A leucine stands out in the site considered here, an oily side chain set in a loop of otherwise small or polar residues. It belongs to the target, a DUF3244 domain-containing protein from Bacteroidota, and the binder is a nanobody. All structures and effects on binding described below come from computation rather than measurement.

Target sequence: MKKLALVLGLFFGSFAFAQTVNDIPIKDIDVDYVQVIGTSRGLSTKMNIRLDFGQETKSISFKNGLKIKDEKGTTIKFNSMIDALNFMSANGYEFQFAYTSKENDDDAIYYILKRKK

Starting nanobody: QVQLVETGGGLVQPGGSLRLSCAASGFIFSLRFMGWARQVPGKGLEWVSYIRSSGTTYYQDSVKGRFTISRDNAKSTVYLQMNSLKPEDTAVYYCATKLYDSSSGSFYFSWGQGTQVTVSS

Structure prediction before any mutation:
């Protein structure tokens, strides 16, 4: 009883200080590939940068957007594709390749990242 | 290397027409925003028109109905048809695209050298 409660307490403490995606510690997200998507609309060079952990997340909706938080619970916004790449590299992913394509008629750049073994 | 080369400028009387062309190379033209901006004497740069890869267009209010942007992806060329020209259309016209810089991880505008359009009696 005491040993089990102590282990659970330490485990919960560790989760409270991890970087998260939708309140799930990034290390516990069991996907091998992540896509970083950077878009720029119209006359702006301002980047909108998103992470895509699965095929169901191609919708651009604030209701369905990913919330990426640091260990203090502060929302992380990426300023560049390099900023996002460095974040994912620190979380066990490595760059594979980049490509460009359309994203709802926006200018877009995509990075494919693979989980390190 | 990226190149944007504007042609078709010149001197024209008010009410006249000109067609600007911009030949592009060094990037995947069919996937990119293409635009025209102008430098009016004594003022800064202002956007005139742009066309997205889909063909969707935008025009500033002062040129709507007079100017038409178009693109030919097979020739990697964007055009600006300028009709009913006015003296206030006098400017250097620049072709532009939005490109990605992998070292900064950000988009930026790339510009041509410009072509002079002069509307005068």
């Amino acid at each position: 009883m005491k040993k089990l409660a102590l282990v659970l307490g330490l485990f919960f403490g560790s989760f409270a200080f991890a970087q998260t995606v939708n309140d799930i510690p990034i290390k516990d997200i069991d996907v091998d590939y992540v896509q970083v998507i950077g878009t720029s609309r119209g006359l702006s060079t301002k980047m909108n940068i998103r992470l895509d952990f699965g095929q169901e997340t191609k919708s651009i909706s604030f209701k369905n957007g990913l919330k990426i938080k640091d260990e203090k619970g502060t929302t992380i916004k990426f300023n560049s594709m390099i900023d996002a790449l460095n974040f994912m590299s620190a979380n066990g992913y490595e760059f594979q390749f980049a490509y460009t394509s359309k994203e709802n008629d926006d200018d877009a750049i995509y990075y494919i990242l693979k989980r390190k073994k | 290397q990226v190149q944007l080369v504007e042609t078709g400028g010149g001197l024209v009387q008010p009410g006249g027409s000109l067609r600007l062309s911009c030949a592009a190379s060094g990037f995947i033209f069919s996937l990119r925003f293409m635009g025209w901006a102008r430098q009016v004497p004594g003022k800064g740069l202002e956007w005139v028109s742009y066309i997205r890869s889909s063909g969707t267009t935008y025009y500033q209010d002062s040129v709507k109905g007079r100017f038409t942007i178009s693109r030919d992806n097979a020739k990697s060329t964007v055009y600006l048809q300028m009709n009913s020209l006015k003296p206030e259309d006098t400017a250097v016209y620049y072709c532009a695209t939005k490109l990605y810089d992998s070292s900064s991880g950000s988009f930026y505008f790339s510009w041509g050298q410009g072509t002079q359009v002069t509307v005068s009696s």

Residues are numbered sequentially along each chain, without an antibody numbering scheme. The leucine is the target's L43, and in the starting model it lies against binder residues F33, W47, Y50 and F109. Each step alters the working design, meaning the best one so far, and is compared with it.

## Step 1: F33I

F33I, in the binder's CDR1, is predicted to be strongly favorable for binding. The phenylalanine rests against target L43, whereas the isoleucine meets both L43 and G42, suggesting that a compact, branched side chain fits this loop better. Elsewhere, the backbones of binder L31 and S104 gain hydrogen bonds to target K102 and S80, respectively, while binder R32 leaves target T100 and binder K98 loses its salt bridge with target D107. F33I enters the working design.

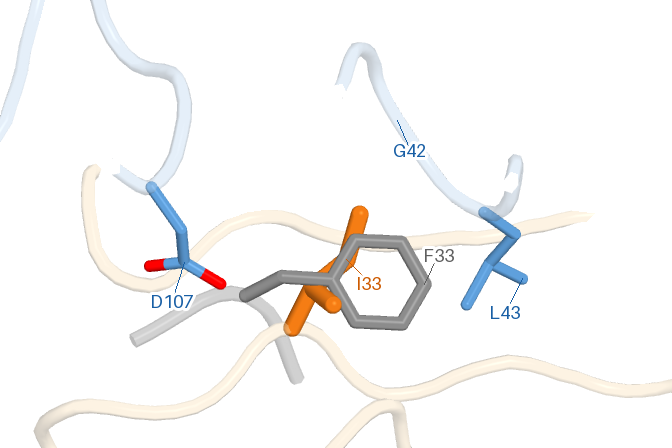
F33I beside target G42, L43 and D107, with the old side chain in gray, the new one in orange and target residues in blue. Each close-up shows one of several predicted models, with close polar atoms joined by dashes; the description keeps to bonds found in a majority of the models.

## Step 2: S103E

With S103E, in CDR3, predicted binding stays about where it was. Serine and glutamate alike only graze target I82, so the added charge apparently finds no partner. The working design keeps its serine.

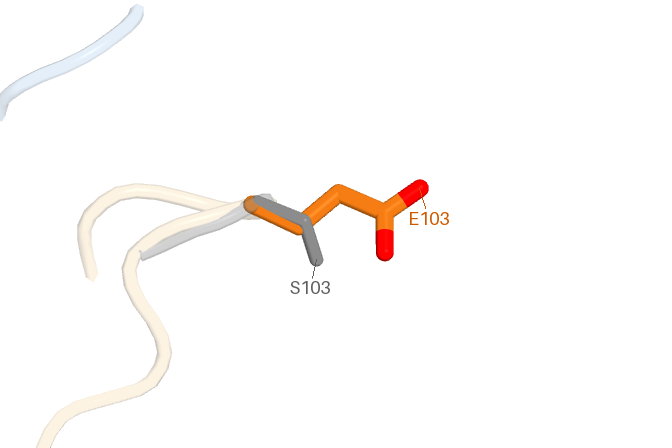
S103E, with no target residue near enough to be drawn.

## Step 3: F107I

The F107I variant is dropped, as it is expected to bind far worse. This CDR3 phenylalanine spans target S40, T45, M47, D107 and I109, while isoleucine reaches only T45 and M47. Neighboring contacts also shift, with binder I33 losing target L43. A hydrophobic side chain alone seems insufficient without the ring's breadth.

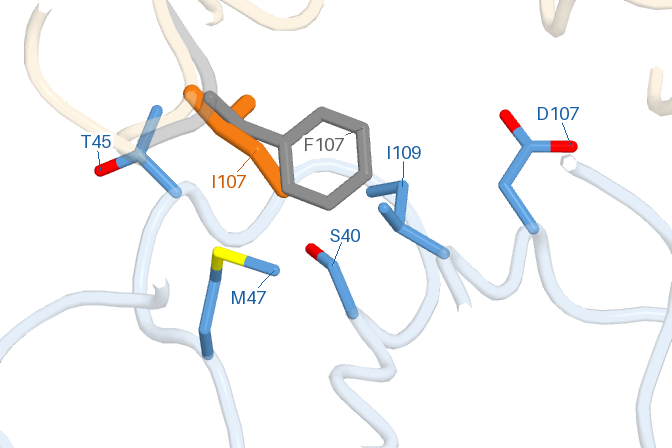
F107I among target S40, T45, M47, D107 and I109.

## Step 4: R52H

R52H, in CDR2, appears to help binding in the model. Like arginine, histidine lies against target D105 and hydrogen bonds to its backbone, but it gives up the salt bridge with target D106. Meanwhile, binder K98 recovers its salt bridge with target D107 and trades contact with T45 for L43. The shorter residue may let the interface settle in a way that outweighs the lost charge pair. R52H is carried forward.

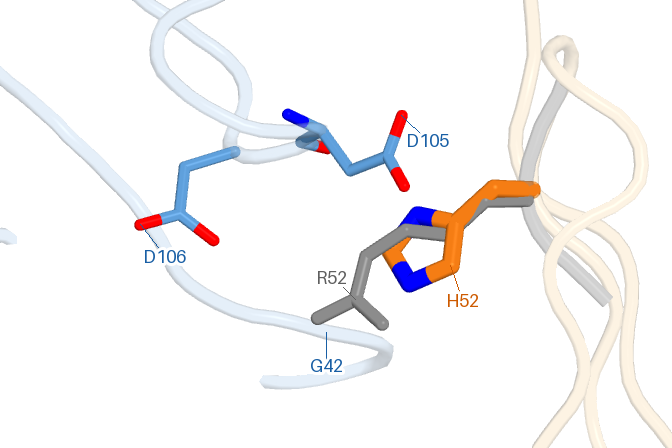
R52H near target G42, D105 and D106.

## Step 5: F107S

F107S is predicted to be very unfavorable for binding. The model no longer places the nanobody on the target with confidence, so no new contacts can be described. A small polar serine presumably leaves bare the surface that the ring covers, from target M47 across to I109. The phenylalanine stays.

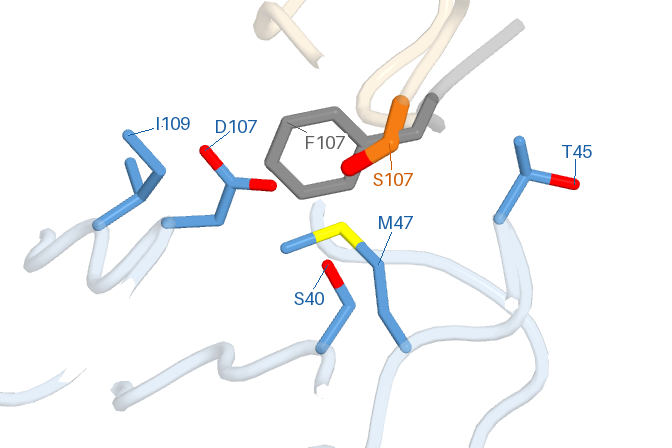
F107S with target S40, T45, M47, D107 and I109.

## Step 6: T97Y and Y100G

When T97Y and Y100G are made together in CDR3, computed binding falls sharply. In the working design, binder T97 only brushes target L43, while binder Y100 lies against target M47, M81 and I109 and hydrogen bonds to Y111. The variant has no reliable bound arrangement. Removing the tyrosine's side chain is a plausible cause, but added bulk at position 97 could also contribute. Neither change is kept.

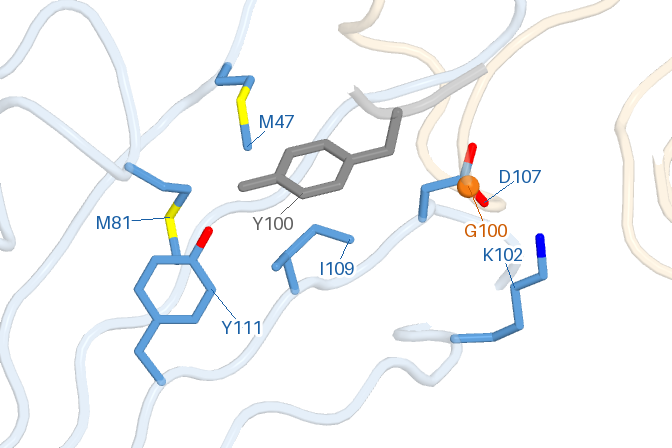
Y100G, with the variant laid onto the earlier design's pose, near target M47, M81, K102, D107, I109 and Y111.

## Step 7: K98Q

The K98Q variant is set aside, with far weaker predicted binding. This CDR3 lysine hydrogen bonds to the backbone of target S40, G42 and S44 and to the S40 side chain, and forms a salt bridge with target D107. With glutamine, the binder's position becomes uncertain. A neutral amide can donate hydrogen bonds, but probably cannot replace a compact positive charge between the loop's carbonyls and an aspartate.

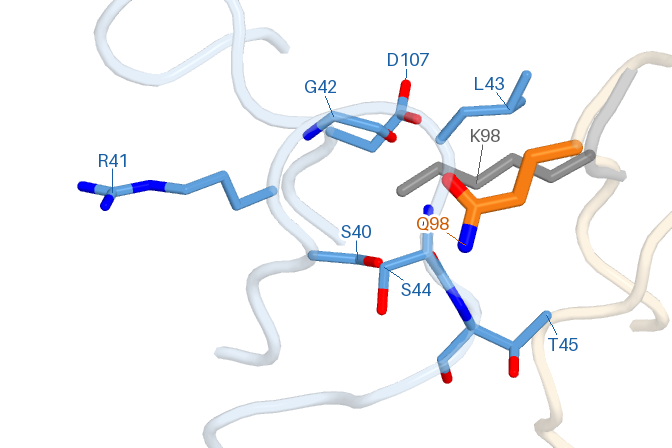
K98Q, with the variant laid onto the earlier design's pose, beside target residues S40 to T45 and D107.

## Step 8: F107W and Y108F

Together, F107W and Y108F in CDR3 appear to hurt modelled binding severely. Tryptophan keeps all the phenylalanine's partners and adds target A108, while binder position 108 only skims target T45 with either ring. Binder S104 loses its hydrogen bond to target S80, and binder K98 exchanges target L43 for T45. The larger ring may displace CDR3, but the contacts do not explain so large a loss, and the changes cannot be separated. Both are discarded.

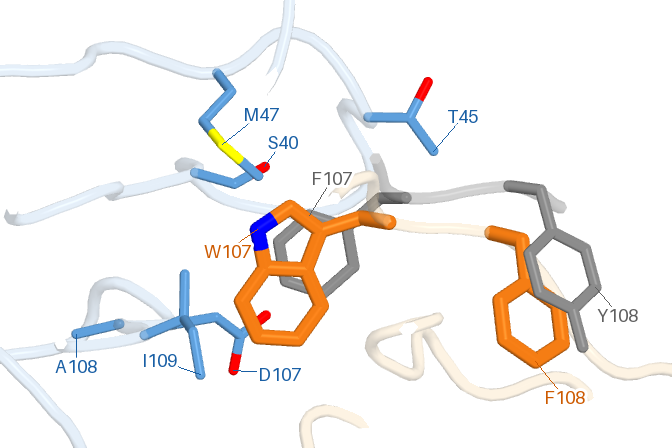
F107W and Y108F with target S40, T45, M47, D107, A108 and I109.

## Step 9: L31N and F107L

Pairing L31N in CDR1 with F107L is predicted to be highly unfavorable. Binder position 31 keeps its hydrogen bond to target K102, which is made through the backbone. Leucine at 107 retains only target T45 and M47, and binder K98 loses its bond to the backbone of target S40. The resemblance to F107I points toward the missing ring, although L31N is not tested alone. The working design takes neither change.

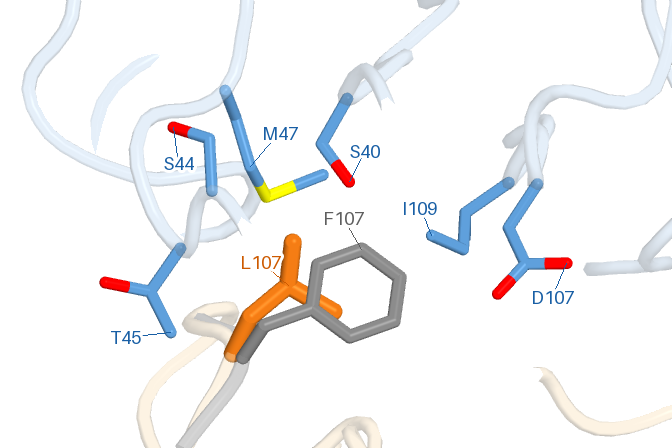
F107L near target S40, S44, T45, M47, D107 and I109.

## Step 10: F107I with H52 present

When F107I is made in the design that now carries H52, predicted binding drops steeply. Isoleucine again loses target S40, D107 and I109, and binder S104 no longer bonds to target S80. Binder R32 moves away from the like charge of target K102, but any relief is evidently too small to compensate. The change is not adopted.

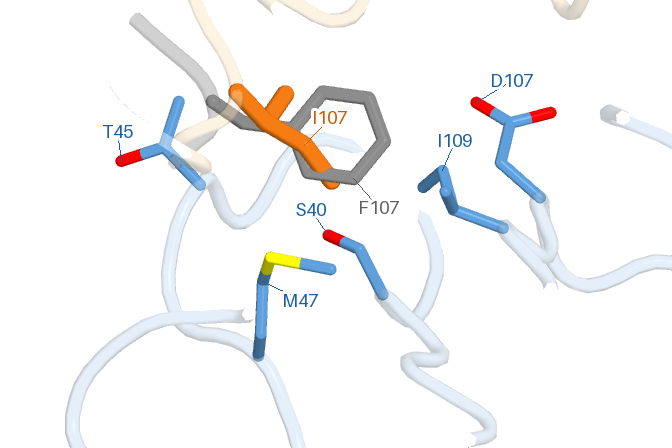
F107I in the H52 design, with target S40, T45, M47, D107 and I109.

## Step 11: Y100K

The Y100K variant is rejected, since it is expected to bind much worse. No dependable model of the complex emerges. Lysine offers neither a flat ring for target M47, M81 and I109 nor a hydroxyl for Y111, and it brings charge to a largely nonpolar patch. This isolated change supports the inference that losing the tyrosine also matters in step 6.

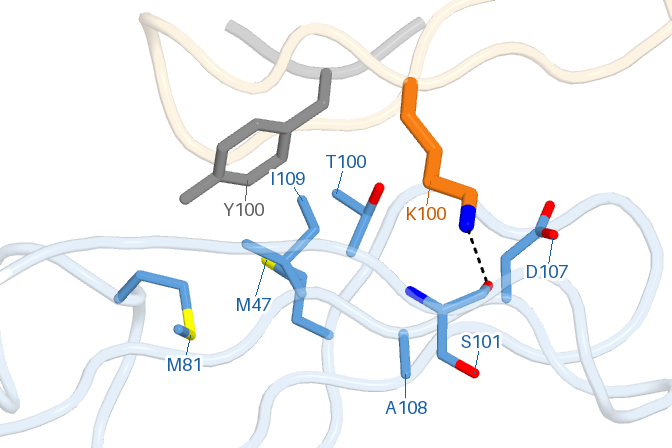
Y100K with target M47, M81, T100, S101, D107, A108 and I109.

## Step 12: K98R

K98R appears to hurt predicted binding, though less than K98Q does. Arginine preserves the salt bridge with target D107 and the hydrogen bonds to the S40 side chain and the G42 and S44 backbone. It loses the S40 backbone bond and the contact with L43, and binder F107 parts from target D107. Charge thus seems to be only part of the requirement, with the broad guanidinium group fitting less well than lysine's small tip. Lysine is retained.

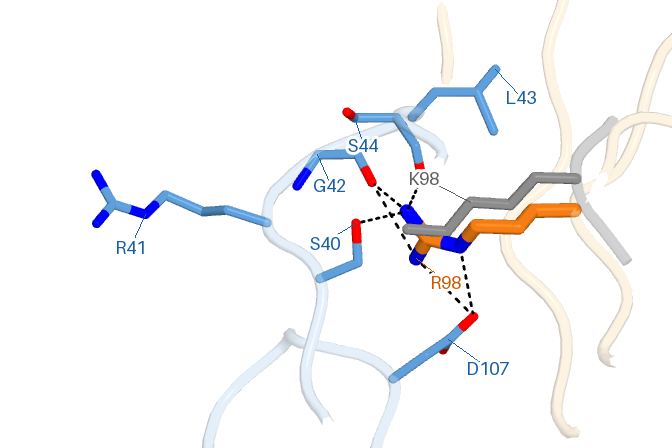
K98R beside target S40, R41, G42, L43, S44 and D107.

## Step 13: F107H

F107H is computed to be strongly unfavorable for binding. Although aromatic, histidine is smaller and more polar than phenylalanine, and it touches only target T45 and M47. Binder K98 also loses its salt bridge with target D107, which suggests that the phenyl ring helps keep neighboring interactions aligned. The working design is unchanged.

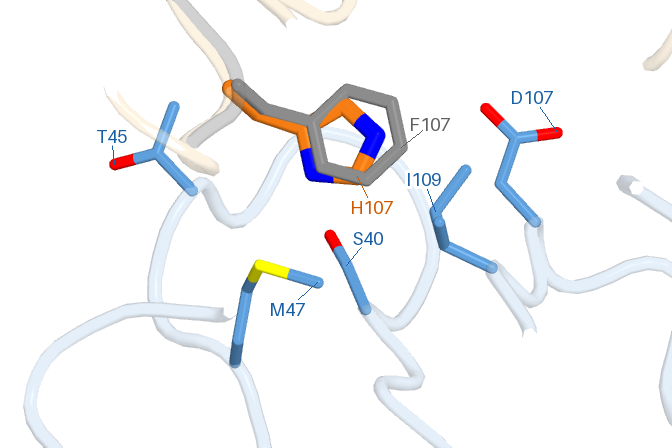
F107H, with the old binder laid onto the new pose, among target S40, T45, M47, D107 and I109.

## Step 14: G105K

With G105K, in CDR3, expected binding declines sharply. The binder's glycine makes a backbone-to-backbone hydrogen bond with target M81, which lies in a helix, whereas the lysine variant cannot be positioned convincingly. So close an approach may leave no room for a side chain, or may need a backbone shape that glycine adopts most easily. Glycine stays.

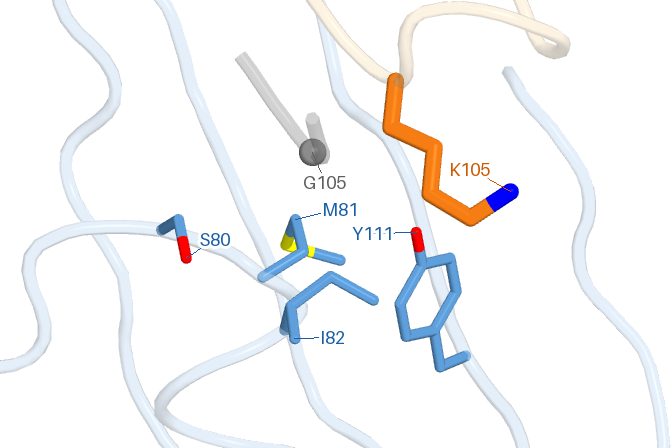
G105K near target S80, M81, I82 and Y111.

## Step 15: R32H and F109I

The variant with R32H in CDR1 and F109I in CDR3 is kept, as it is predicted to bind better. Binder R32 forms a salt bridge with target D107 but also sits near the positive K102, and histidine makes no lasting target contact. At binder position 109, isoleucine keeps target L43 and T45 while releasing S44. The gain could reflect relief of charge repulsion, a neater fit against the loop, or both, since neither change is tested alone.

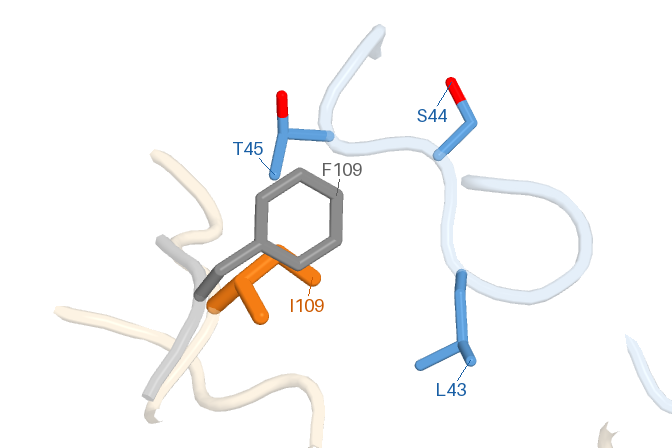
F109I against target L43, S44 and T45.

## Step 16: K98P

K98P appears very damaging to predicted binding. The lysine's network with the target's S40 to S44 stretch and D107 gives way to a complex too uncertain to interpret. Proline has neither the charge nor the reach for those partners, and it may also distort the base of CDR3. The change is discarded.

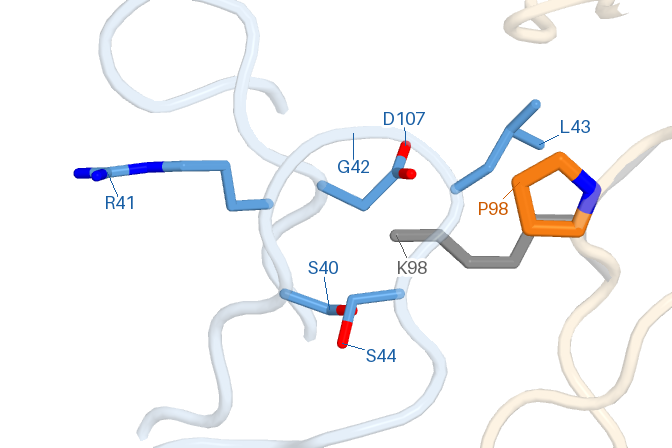
K98P, with the variant laid onto the earlier design's pose, beside target S40, R41, G42, L43, S44 and D107.

## Step 17: G105N

G105N is predicted to be highly unfavorable for binding. Asparagine touches target Y111, but the backbone bond to target M81 disappears. Binder Y100 also loses M81 and its hydrogen bond to Y111, and binder S104 loses target S80. Taken with G105K, this suggests that a side chain here pushes CDR3 off its seat. The working design keeps glycine.

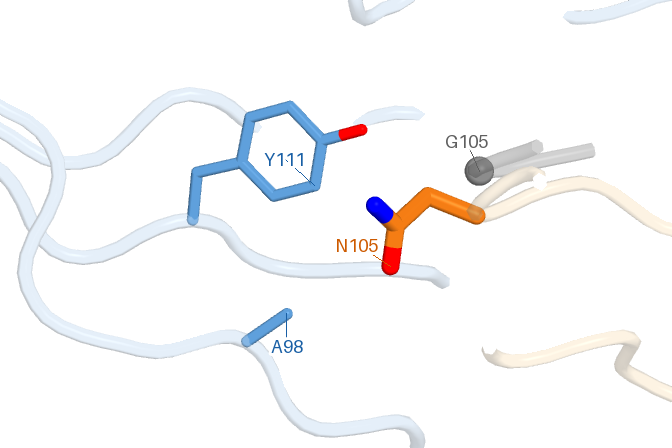
G105N, with the old binder laid onto the new pose, near target A98 and Y111.

## What the target wants from a binder

The best design overall comes from step 15 and carries R32H, F33I, R52H and F109I. It has a confidently modelled interface and is predicted to bind far better than the starting nanobody.

Final nanobody: QVQLVETGGGLVQPGGSLRLSCAASGFIFSLHIMGWARQVPGKGLEWVSYIHSSGTTYYQDSVKGRFTISRDNAKSTVYLQMNSLKPEDTAVYYCATKLYDSSSGSFYISWGQGTQVTVSS

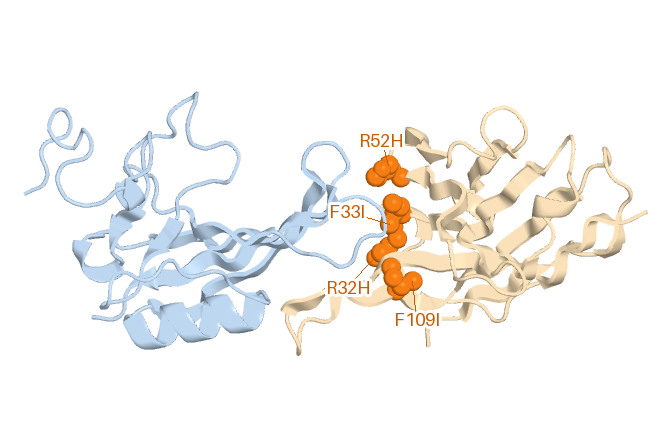
The whole final complex, with the target in pale blue, the binder in pale orange and side chains that differ from the start as orange spheres.

The predictions favor preserving a CDR3 core. Binder position 98 calls for lysine, linking the backbone of the target's leucine loop to target D107. Position 100 favors tyrosine, with its ring against target M81 and I109 and its hydroxyl toward Y111. Glycine at 105 allows a backbone bond with target M81, and phenylalanine at 107 covers the surface between target S40, M47 and I109.

Around target L43, the models favor a hydrophobic cradle of binder I33, W47, Y50 and I109, with direct evidence for isoleucine at 33 and only joint evidence at 109. Target D105 is held by hydrogen bonds from binder H52, S54 and T56. Salt bridges from binder positions 32 and 52 appear dispensable, and glutamate at 103 brings no predicted benefit.

The changes to avoid, on these predictions, are side chains at binder position 105, loss of the tyrosine at 100, smaller or more polar residues at 107, and replacement of K98, even by arginine. Tryptophan at 107 is also suspect, although it is tried only alongside another change.